Substitutions in an antibody Fv and their predicted effects on binding

The target is a large polyvalent protein associated domain-containing protein from Lachnospiraceae, possibly a single domain of it: MITTEELKKVEGNYFEVLQTGAFAVTLRSKNTGHYWHLIEREYPTFRHFVIYHKHNDSDEYHTQGTACNLTEAVSGIKSHDEFQMNGRKKVWKGKGRI

The starting Fv, with heavy (HC) and light (LC) chains each numbered sequentially: VH: EVQLVESGGGLVQPGGSLRLSCAASGFTIRFTIMHWVRQAPGKGLEWVGWISAYFGLTDYADSVKGRFTISADTSKNTAYLQMNSLRAEDTAVYYCAREDFPKMYWGQGTLVTVSS VL: DIQMTQSPSSLSASVGDRVTITCRASQDIRRVLAWYQQKPGKAPKLLIYSASYLESGVPSRFSGSGSGTDFTLTISSLQPEDFATYYCQQDLDLDLTFGQGTKVEIK

Predicted structure:
């Protein structure tokens, strides 16, 4: 089960938590304002996350990826946020084009 | 006991519409992910889409996107598949399925025939 | 999109034979693979989940193995009631995909 306390332990106050359930959470990044939906699934030996993303409240969610744990999921969202912010503000060297 | 009962299948002309129902018992669909999966006669299984009613999310296979809509009525514990602009290739047995990862629970299916 | 390639498409075997069916994913799906048995006119029945875990009530002659991209369903001693079509299915990202199926015929 994903909880606001578990999210705080991993990342503190990076996200606004919009909705919680037993195995899923809807988040908004405080950096980009983008919306993220994380679905937690359990294997016998470890957790598995499916990640959905949209830019605006009126958009439809789309599959963004998967992660092996909450830390990896959060790291992926932060990396995506950094790419989006850099792409909107200046040309980035190497990989980083939208 | 988990049960899923599909209904609403039948014969429909190309370009027509049909709504399938999936009545669930033994669990609350509001807090689950429900899939629709179809199987054309003599063919394999093809995923159609899913809904998460509590979170208000859906996703669809490219082959049906824009034509099919999945919804749920949590007060009736029932999921729906609205099929519009039907084509001959949509002819199939349609199953609803409950995601209870890593497992899936299936209904018995309802036949949709799209034919002139 | 994750493609699942299943082989063989069909096979004939005698009661008591060892039967092996393979499934290959187009990308790493870890262990998020299920095997189903389907008989004519019936919904698919779960046999194996998470690549190797036997569903309750499924005979122990069924087993699964593999991880990553290559997976195997084995029937150690084929029985007359095992006449069916078998499907692998991945659920890594909720956008389910299935193998094409393997029809097992009893001689």
């Amino acid at each position: 089960m994903i909880t606001t306390e578990e999210l705080k332990k991993v990342e503190g106050n990076y996200f606004e938590v919009l909705q919680t359930g037993a195995f899923a959470v809807t988040l908004r990044s405080k950096n980009t304002g983008h919306y993220w939906h994380l679905i937690e699934r359990e294997y016998p030996t470890f957790r598995h996350f499916v990640i959905y993303h949209k830019h605006n409240d009126s958009d439809e969610y789309h599959t963004q990826g998967t992660a092996c744990n909450l830390t990896e999921a959060v790291s992926g969202i932060k990396s995506h946020d950094e790419f989006q912010m850099n792409g909107r503000k200046k040309v980035w060297k190497g990989k980083g084009r939208i | 006991e988990v049960q899923l009962v599909e209904s609403g299948g039948g014969l429909v002309q190309p370009g027509g519409s049909l709504r399938l129902s999936c009545a669930a018992s033994g669990f609350t669909i509001r807090f689950t992910i429900m899939h629709w999966v179809r199987q054309a006669p003599g063919k394999g299984l093809e995923w159609v889409g899913w809904i998460s009613a509590y979170f208000g999310l859906t996703d669809y296979a490219d082959s049906v996107k824009g034509r099919f809509t999945i919804s749920a009525d949590t007060s009736k514990n029932t999921a729906y598949l609205q099929m519009n602009s039907l084509r001959a290739e949509d002819t199939a047995v349609y199953y609803c399925a409950r995601e209870d990862f890593p497992k899936m629970y299936w209904g018995q299916g309802t036949l949709v025939t799209v034919s002139s | 999109d994750i493609q699942m390639t299943q082989s063989p498409s069909s096979l004939s075997a005698s009661v008591g034979d060892r039967v092996t069916i393979t499934c290959r994913a187009s990308q790493d799906i870890r262990r998020v693979l299920a095997w189903y048995q389907q008989k004519p006119g019936k919904a698919p029945k779960l046999l194996i989940y998470s690549a190797s875990y036997l569903e309750s009530g499924v005979p122990s002659r069924f087993s699964g193995s593999g991880s990553g991209t290559d997976f195997t369903l084995t029937i150690s001693s084929l029985q007359p009631e095992d006449f069916a079509t078998y499907y692998c299915q991945q659920d890594l990202d909720l956008d389910l995909t299935f193998g094409q199926g393997t029809k097992v015929e009893i001689k």

All structures and binding effects described here are computed estimates, and none has been measured.

Step 1. HC F55S and LC R30F are made together. HC Phe55, in CDR-H2, lies against target Gln19, Thr20, Gly21, Ala24, Val25 and His37, while LC Arg30, in CDR-L1, touches target Phe46. The prediction is far worse binding, so the start remains the working design. The variant cannot be placed reliably on the target. Serine probably leaves the phenylalanine's broad patch uncovered, although either substitution could be responsible.

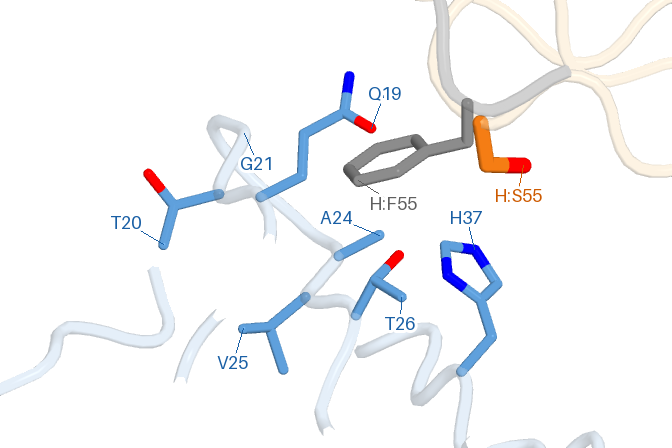
HC F55S, overlaid on the earlier pose, with the old side chain gray, the new one orange and target residues, including Gln19, Val25 and His37, blue. The close-ups each come from a single predicted structure, whose polar contacts are dashed; the discussion ignores those that don't recur across predictions.

Step 2. HC P102R replaces a CDR-H3 proline that has no consistent contact with the target. The predicted change in binding is a large decrease, and proline stays. No dependable complex emerges, and contacts do not explain the loss. Proline may shape the loop that presents HC Glu99 and Phe101, or a long, positive side chain may fit poorly here.

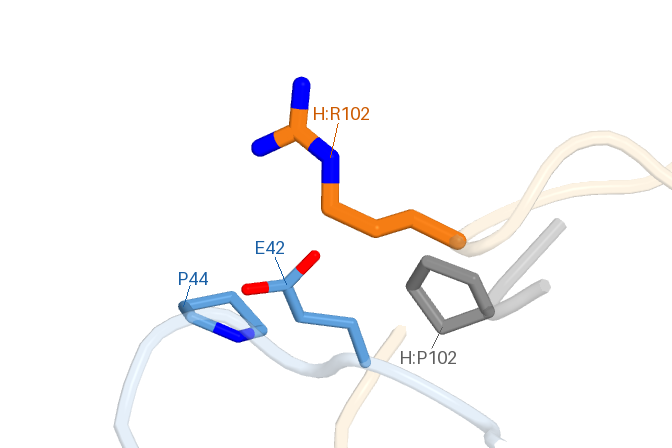
HC P102R with target Glu42 and Pro44.

Step 3. LC D93N/L94D alters two neighbours in CDR-L3. LC Asp93 makes a backbone hydrogen bond to target Tyr52, and LC Leu94 rests on target Arg41. With this pair present, the binder's hold is expected to loosen greatly, and neither is kept. The binding geometry becomes uncertain. Aspartate might seem a natural partner for arginine, but LC position 94 probably needs a nonpolar side chain.

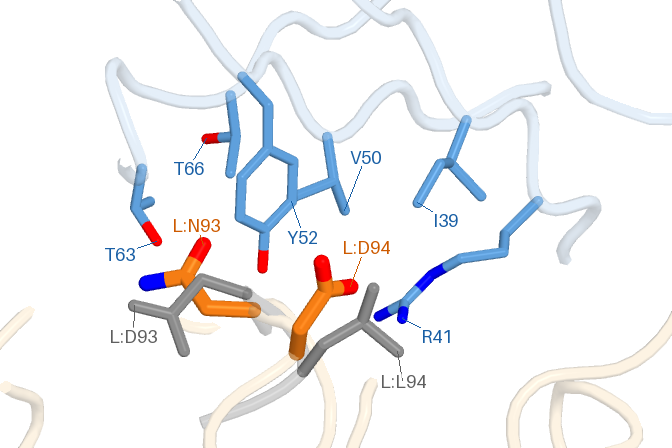
LC D93N/L94D, overlaid on the earlier pose, with target Ile39, Arg41, Val50 and Tyr52.

Step 4. HC F101R accompanies LC L94E. HC Phe101, in CDR-H3, covers target Arg41, Glu42 and Tyr43, and LC Leu94 meets the same arginine. In this variant the modelled interaction is greatly weakened, so both are dropped. No clear binding arrangement is found. Two nonpolar groups have become charges that are costly to bury, and the new arginine may repel target Arg41. Their separate effects are unknown.

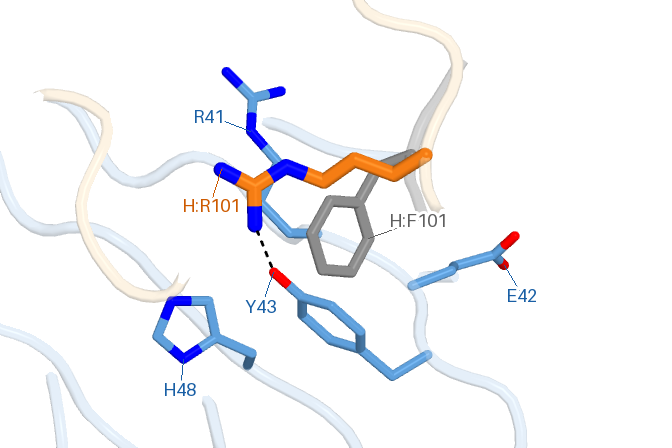
HC F101R with target Arg41, Glu42, Tyr43 and His48.

Step 5. HC F101W enlarges the ring over target Arg41, Glu42 and Tyr43. With it, LC D91Q replaces a CDR-L3 aspartate that holds target Arg41 by a salt bridge and a backbone hydrogen bond. The pair makes a far worse predicted binder and is discarded. Its contacts cannot be assigned with confidence. Tryptophan may be too bulky, the missing negative charge may matter, or both.

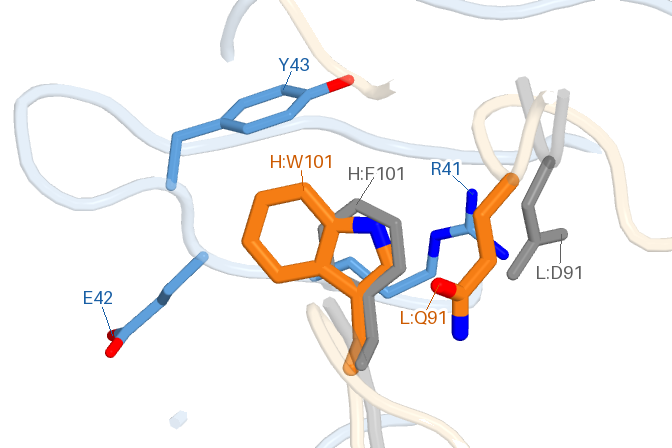
HC F101W and LC D91Q, overlaid on the earlier pose, with target Arg41, Glu42 and Tyr43.

Step 6. HC L57I changes a CDR-H2 leucine that sits against target His37 and Tyr61. Judged against the working design, it confers improved predicted binding and is carried forward. Isoleucine touches the same two residues, so the contacts alone do not explain the gain. It is equally large but branches closer to the backbone, which may give a snugger fit against the two rings.

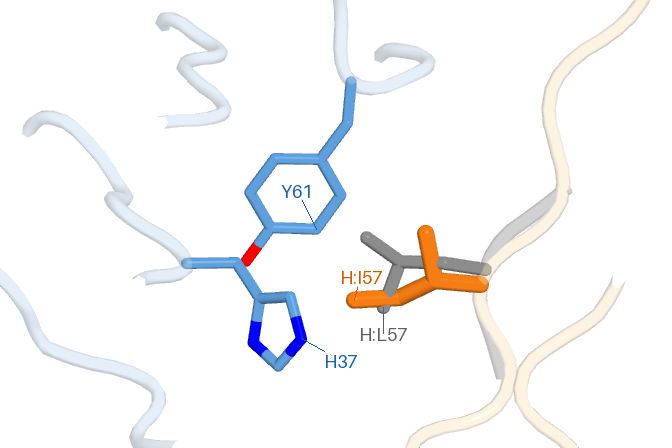
HC L57I with target His37 and Tyr61.

Step 7. HC Y54L is paired with LC D93N. HC Tyr54, in CDR-H2, lies on target Gln19, makes a backbone hydrogen bond to it, and also bonds to the backbone of target Thr20. LC Asp93 now touches target Thr63 and forms a salt bridge with target Arg97. The prediction is little difference in binding, and the pair is not adopted. HC Leu54 keeps only the backbone bond to Gln19, while LC Asn93 hydrogen-bonds to target His48 and touches Val50. Target Ile39 trades HC Ile33 for HC Trp50 and LC Leu94, and LC Leu92 loses its backbone bond to target His48. Gains and losses may cancel. Tolerance of asparagine here points to LC L94D as the likelier problem in step 3.

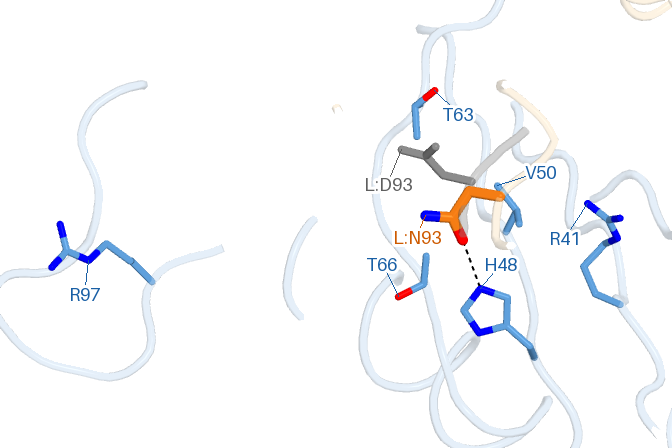
LC D93N with target His48, Val50, Thr63 and Arg97.

Step 8. HC E99Q comes with LC Q27W. HC Glu99, in CDR-H3, forms a salt bridge with target Arg41, and LC Gln27, in CDR-L1, hydrogen-bonds to target Arg97. The computed change in binding is a decrease, so neither stays. HC Gln99 only grazes Arg41, and LC Trp27 scarcely reaches target Lys95. The two lost polar interactions probably outweigh new packing of LC Ser50 on target Pro44 and LC Leu94 on target Ile39.

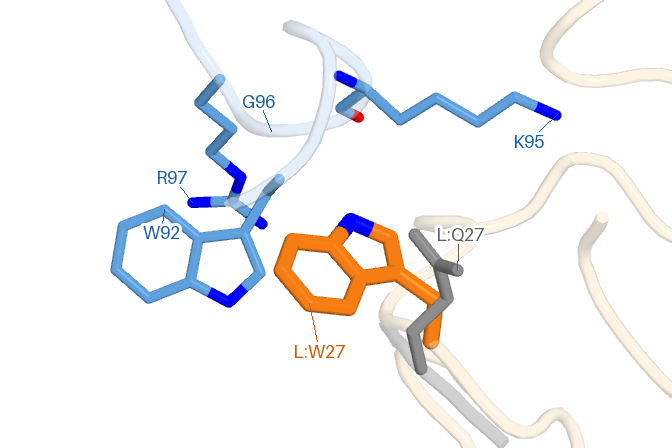
LC Q27W with target Trp92, Lys95, Gly96 and Arg97.

Step 9. HC I57N is combined with LC Q27W, changing the isoleucine against target His37 and Tyr61 and the glutamine bonded to target Arg97. With both present, the binder's hold is predicted to loosen sharply, and the working design stands. The variant has no reliable placement. The loss exceeds that of step 8, which shares the tryptophan, suggesting without proving that polar asparagine suits this aromatic patch poorly.

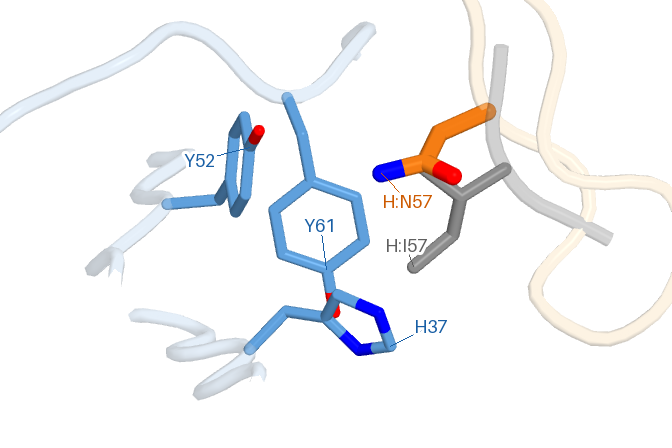
HC I57N with target His37, Tyr52 and Tyr61.

Step 10. LC R31M replaces a CDR-L1 arginine that makes no lasting target contact. In this variant the predicted interaction is strengthened, and methionine joins the working design. It settles against target Tyr43 and Phe46. HC Trp50 and LC Leu94 also gain contact with target Ile39, and LC Asp93 hydrogen-bonds to target His48. A flexible, uncharged side chain plausibly fits beside the two rings without arginine's cost of shedding water.

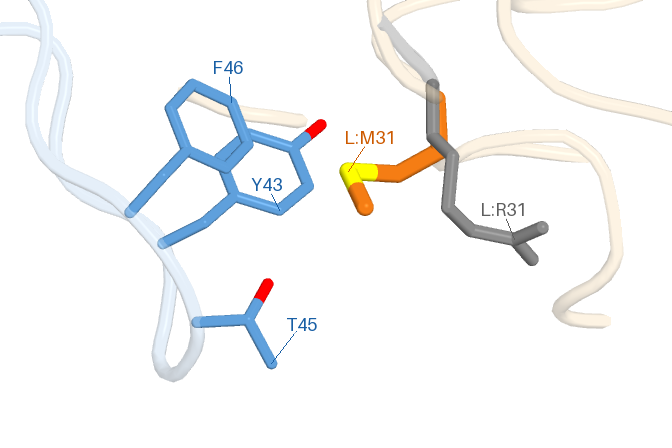
LC R31M with target Tyr43, Thr45 and Phe46, the old binder overlaid on the new pose.

Step 11. LC L94F puts a ring in place of the leucine touching target Ile39 and Arg41. The result is essentially no change in predicted binding, and leucine is retained. Phenylalanine keeps both contacts and adds target Val50, which LC Asp93 now also touches, while HC Ile57 reaches target Tyr52. Leucine apparently supplies enough nonpolar surface already, so additional contacts need not bring a gain.

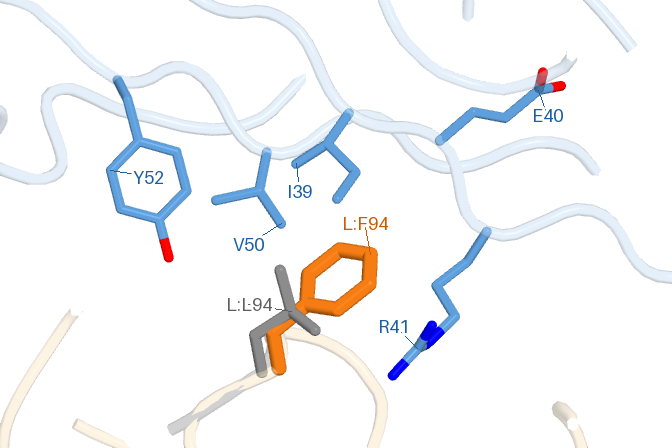
LC L94F with target Ile39, Arg41, Val50 and Tyr52.

Step 12. HC F55L is made with LC R30I. HC Phe55 covers target Gln19, Thr20, Ala24, Val25 and His37, and LC Arg30 lies against target Phe46. Relative to the working design, the pair confers greatly diminished predicted binding and is set aside. No trustworthy complex is obtained. As in step 1, the broad, flat ring may be hard to replace, but both steps also remove LC Arg30, so the cause remains unresolved.

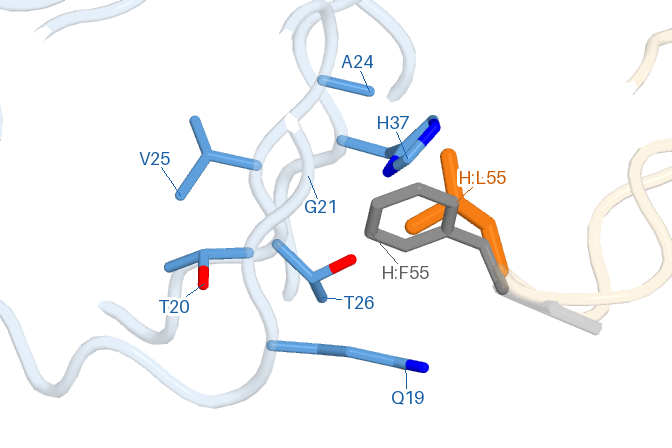
HC F55L, overlaid on the earlier pose, with target Gln19, Thr20, Ala24, Val25 and His37.

Step 13. LC S50H enlarges a CDR-L2 serine that touches and hydrogen-bonds to target Tyr43. The prediction is worse binding, so histidine is not kept. It contacts target Tyr43 and Pro44 and bonds to Thr45, but the hydrogen bond to Tyr43 disappears, and LC Met31 loses both target Tyr43 and Phe46. The larger side chain seems to make its contacts at a neighbour's expense.

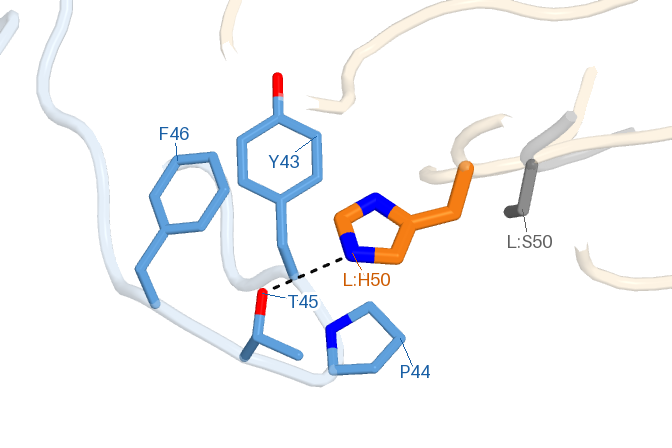
LC S50H with target Tyr43, Pro44, Thr45 and Phe46.

Step 14. LC S50G/D91E removes the serine side chain on target Tyr43 and lengthens the aspartate paired with target Arg41. The predicted change in binding is an increase, and both enter the working design. LC Gly50 hardly meets Tyr43. LC Glu91 keeps the backbone bond to Arg41 but exchanges the salt bridge for packing and a hydrogen bond with Tyr43. HC Phe101 gains target Glu42 and LC Val32 gains target Phe46 and His48, while HC Asp59 loses target Tyr52 and LC Arg30 loses target Phe46. Glycine may make room for glutamate to engage the tyrosine, but neither substitution is tested alone.

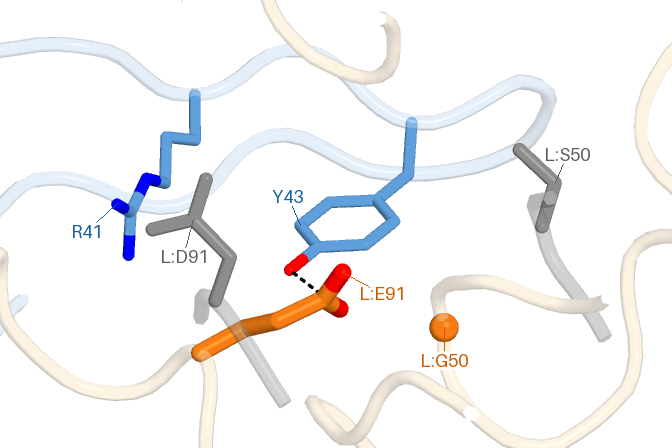
LC S50G/D91E with target Arg41 and Tyr43.

Step 15. LC G50I adds a branched side chain where glycine only brushes target Tyr43. With isoleucine present, the binder's hold is expected to loosen greatly, and glycine stays. Isoleucine does pack against Tyr43, but LC framework residue Tyr49 loses target Tyr43 and Pro44, and LC Val32 loses target His48. As with histidine, bulk here probably crowds out more useful contacts.

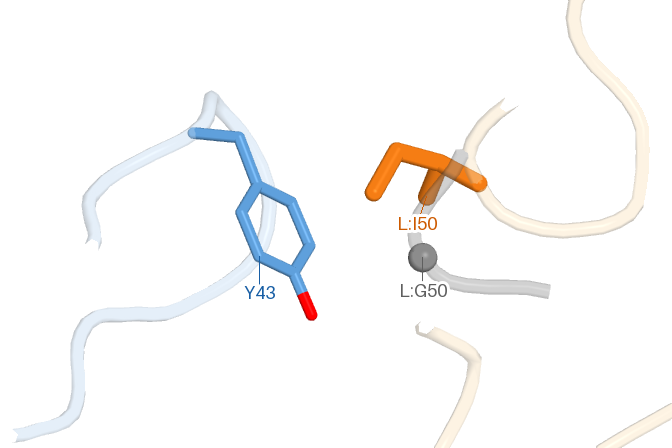
LC G50I with target Tyr43.

Step 16. HC Y54D replaces the tyrosine that engages target Gln19 and the backbone of target Thr20. In this variant the modelled interaction is roughly preserved, and the working design keeps tyrosine. Aspartate retains only the backbone hydrogen bond to Gln19, as leucine does in step 7. Similar outcomes with three such different residues suggest that this side chain contributes little.

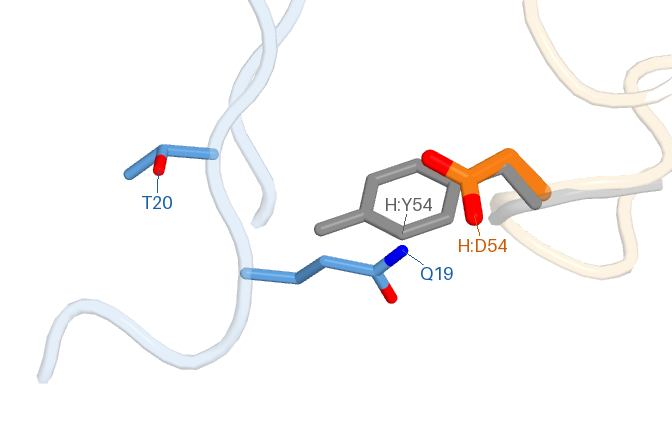
HC Y54D with target Gln19 and Thr20.

The best design of the series carries HC L57I and LC R31M/S50G/D91E. Its interface is modelled with confidence, and it is predicted to bind far better than the start.

Its sequence: VH: EVQLVESGGGLVQPGGSLRLSCAASGFTIRFTIMHWVRQAPGKGLEWVGWISAYFGITDYADSVKGRFTISADTSKNTAYLQMNSLRAEDTAVYYCAREDFPKMYWGQGTLVTVSS VL: DIQMTQSPSSLSASVGDRVTITCRASQDIRMVLAWYQQKPGKAPKLLIYGASYLESGVPSRFSGSGSGTDFTLTISSLQPEDFATYYCQQELDLDLTFGQGTKVEIK

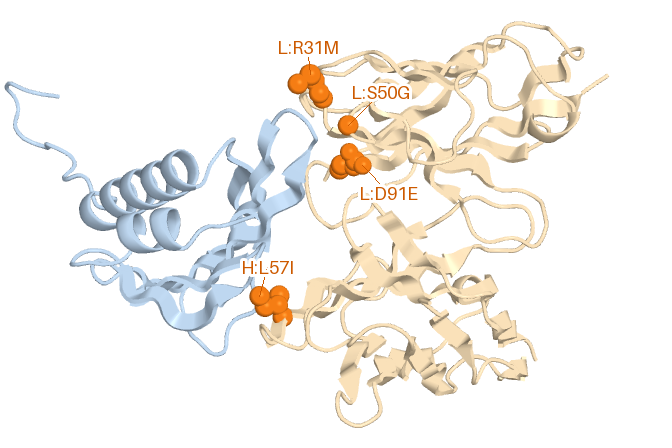
The whole final complex, with the target pale blue, the binder pale orange and the side chains that differ from the start as orange spheres.

The predictions favor a binder that surrounds target Arg41 and Tyr43 with both acidic and nonpolar groups. Glutamate at HC 99 pairs with the arginine, glutamate at LC 91 bonds to the tyrosine, and HC Phe101 lies across both. Leucine and phenylalanine serve about equally at LC 94. Beside target Tyr43 and Phe46, methionine is preferred to arginine at LC 31, and a very small residue at LC 50 appears to leave room for LC Val32 and Tyr49.

On the patch around target His37, the predictions favor isoleucine over leucine at HC 57. They also support keeping phenylalanine at HC 55, although that evidence comes only from paired substitutions. HC 54 and, less certainly, LC 93 tolerate change.

The predictions most directly disfavor bulk at LC 50 and arginine in place of HC Pro102. The paired substitutions further suggest avoiding acids at LC 94, neutral amides at HC 99 and LC 91, asparagine at HC 57, and arginine or tryptophan at HC 101.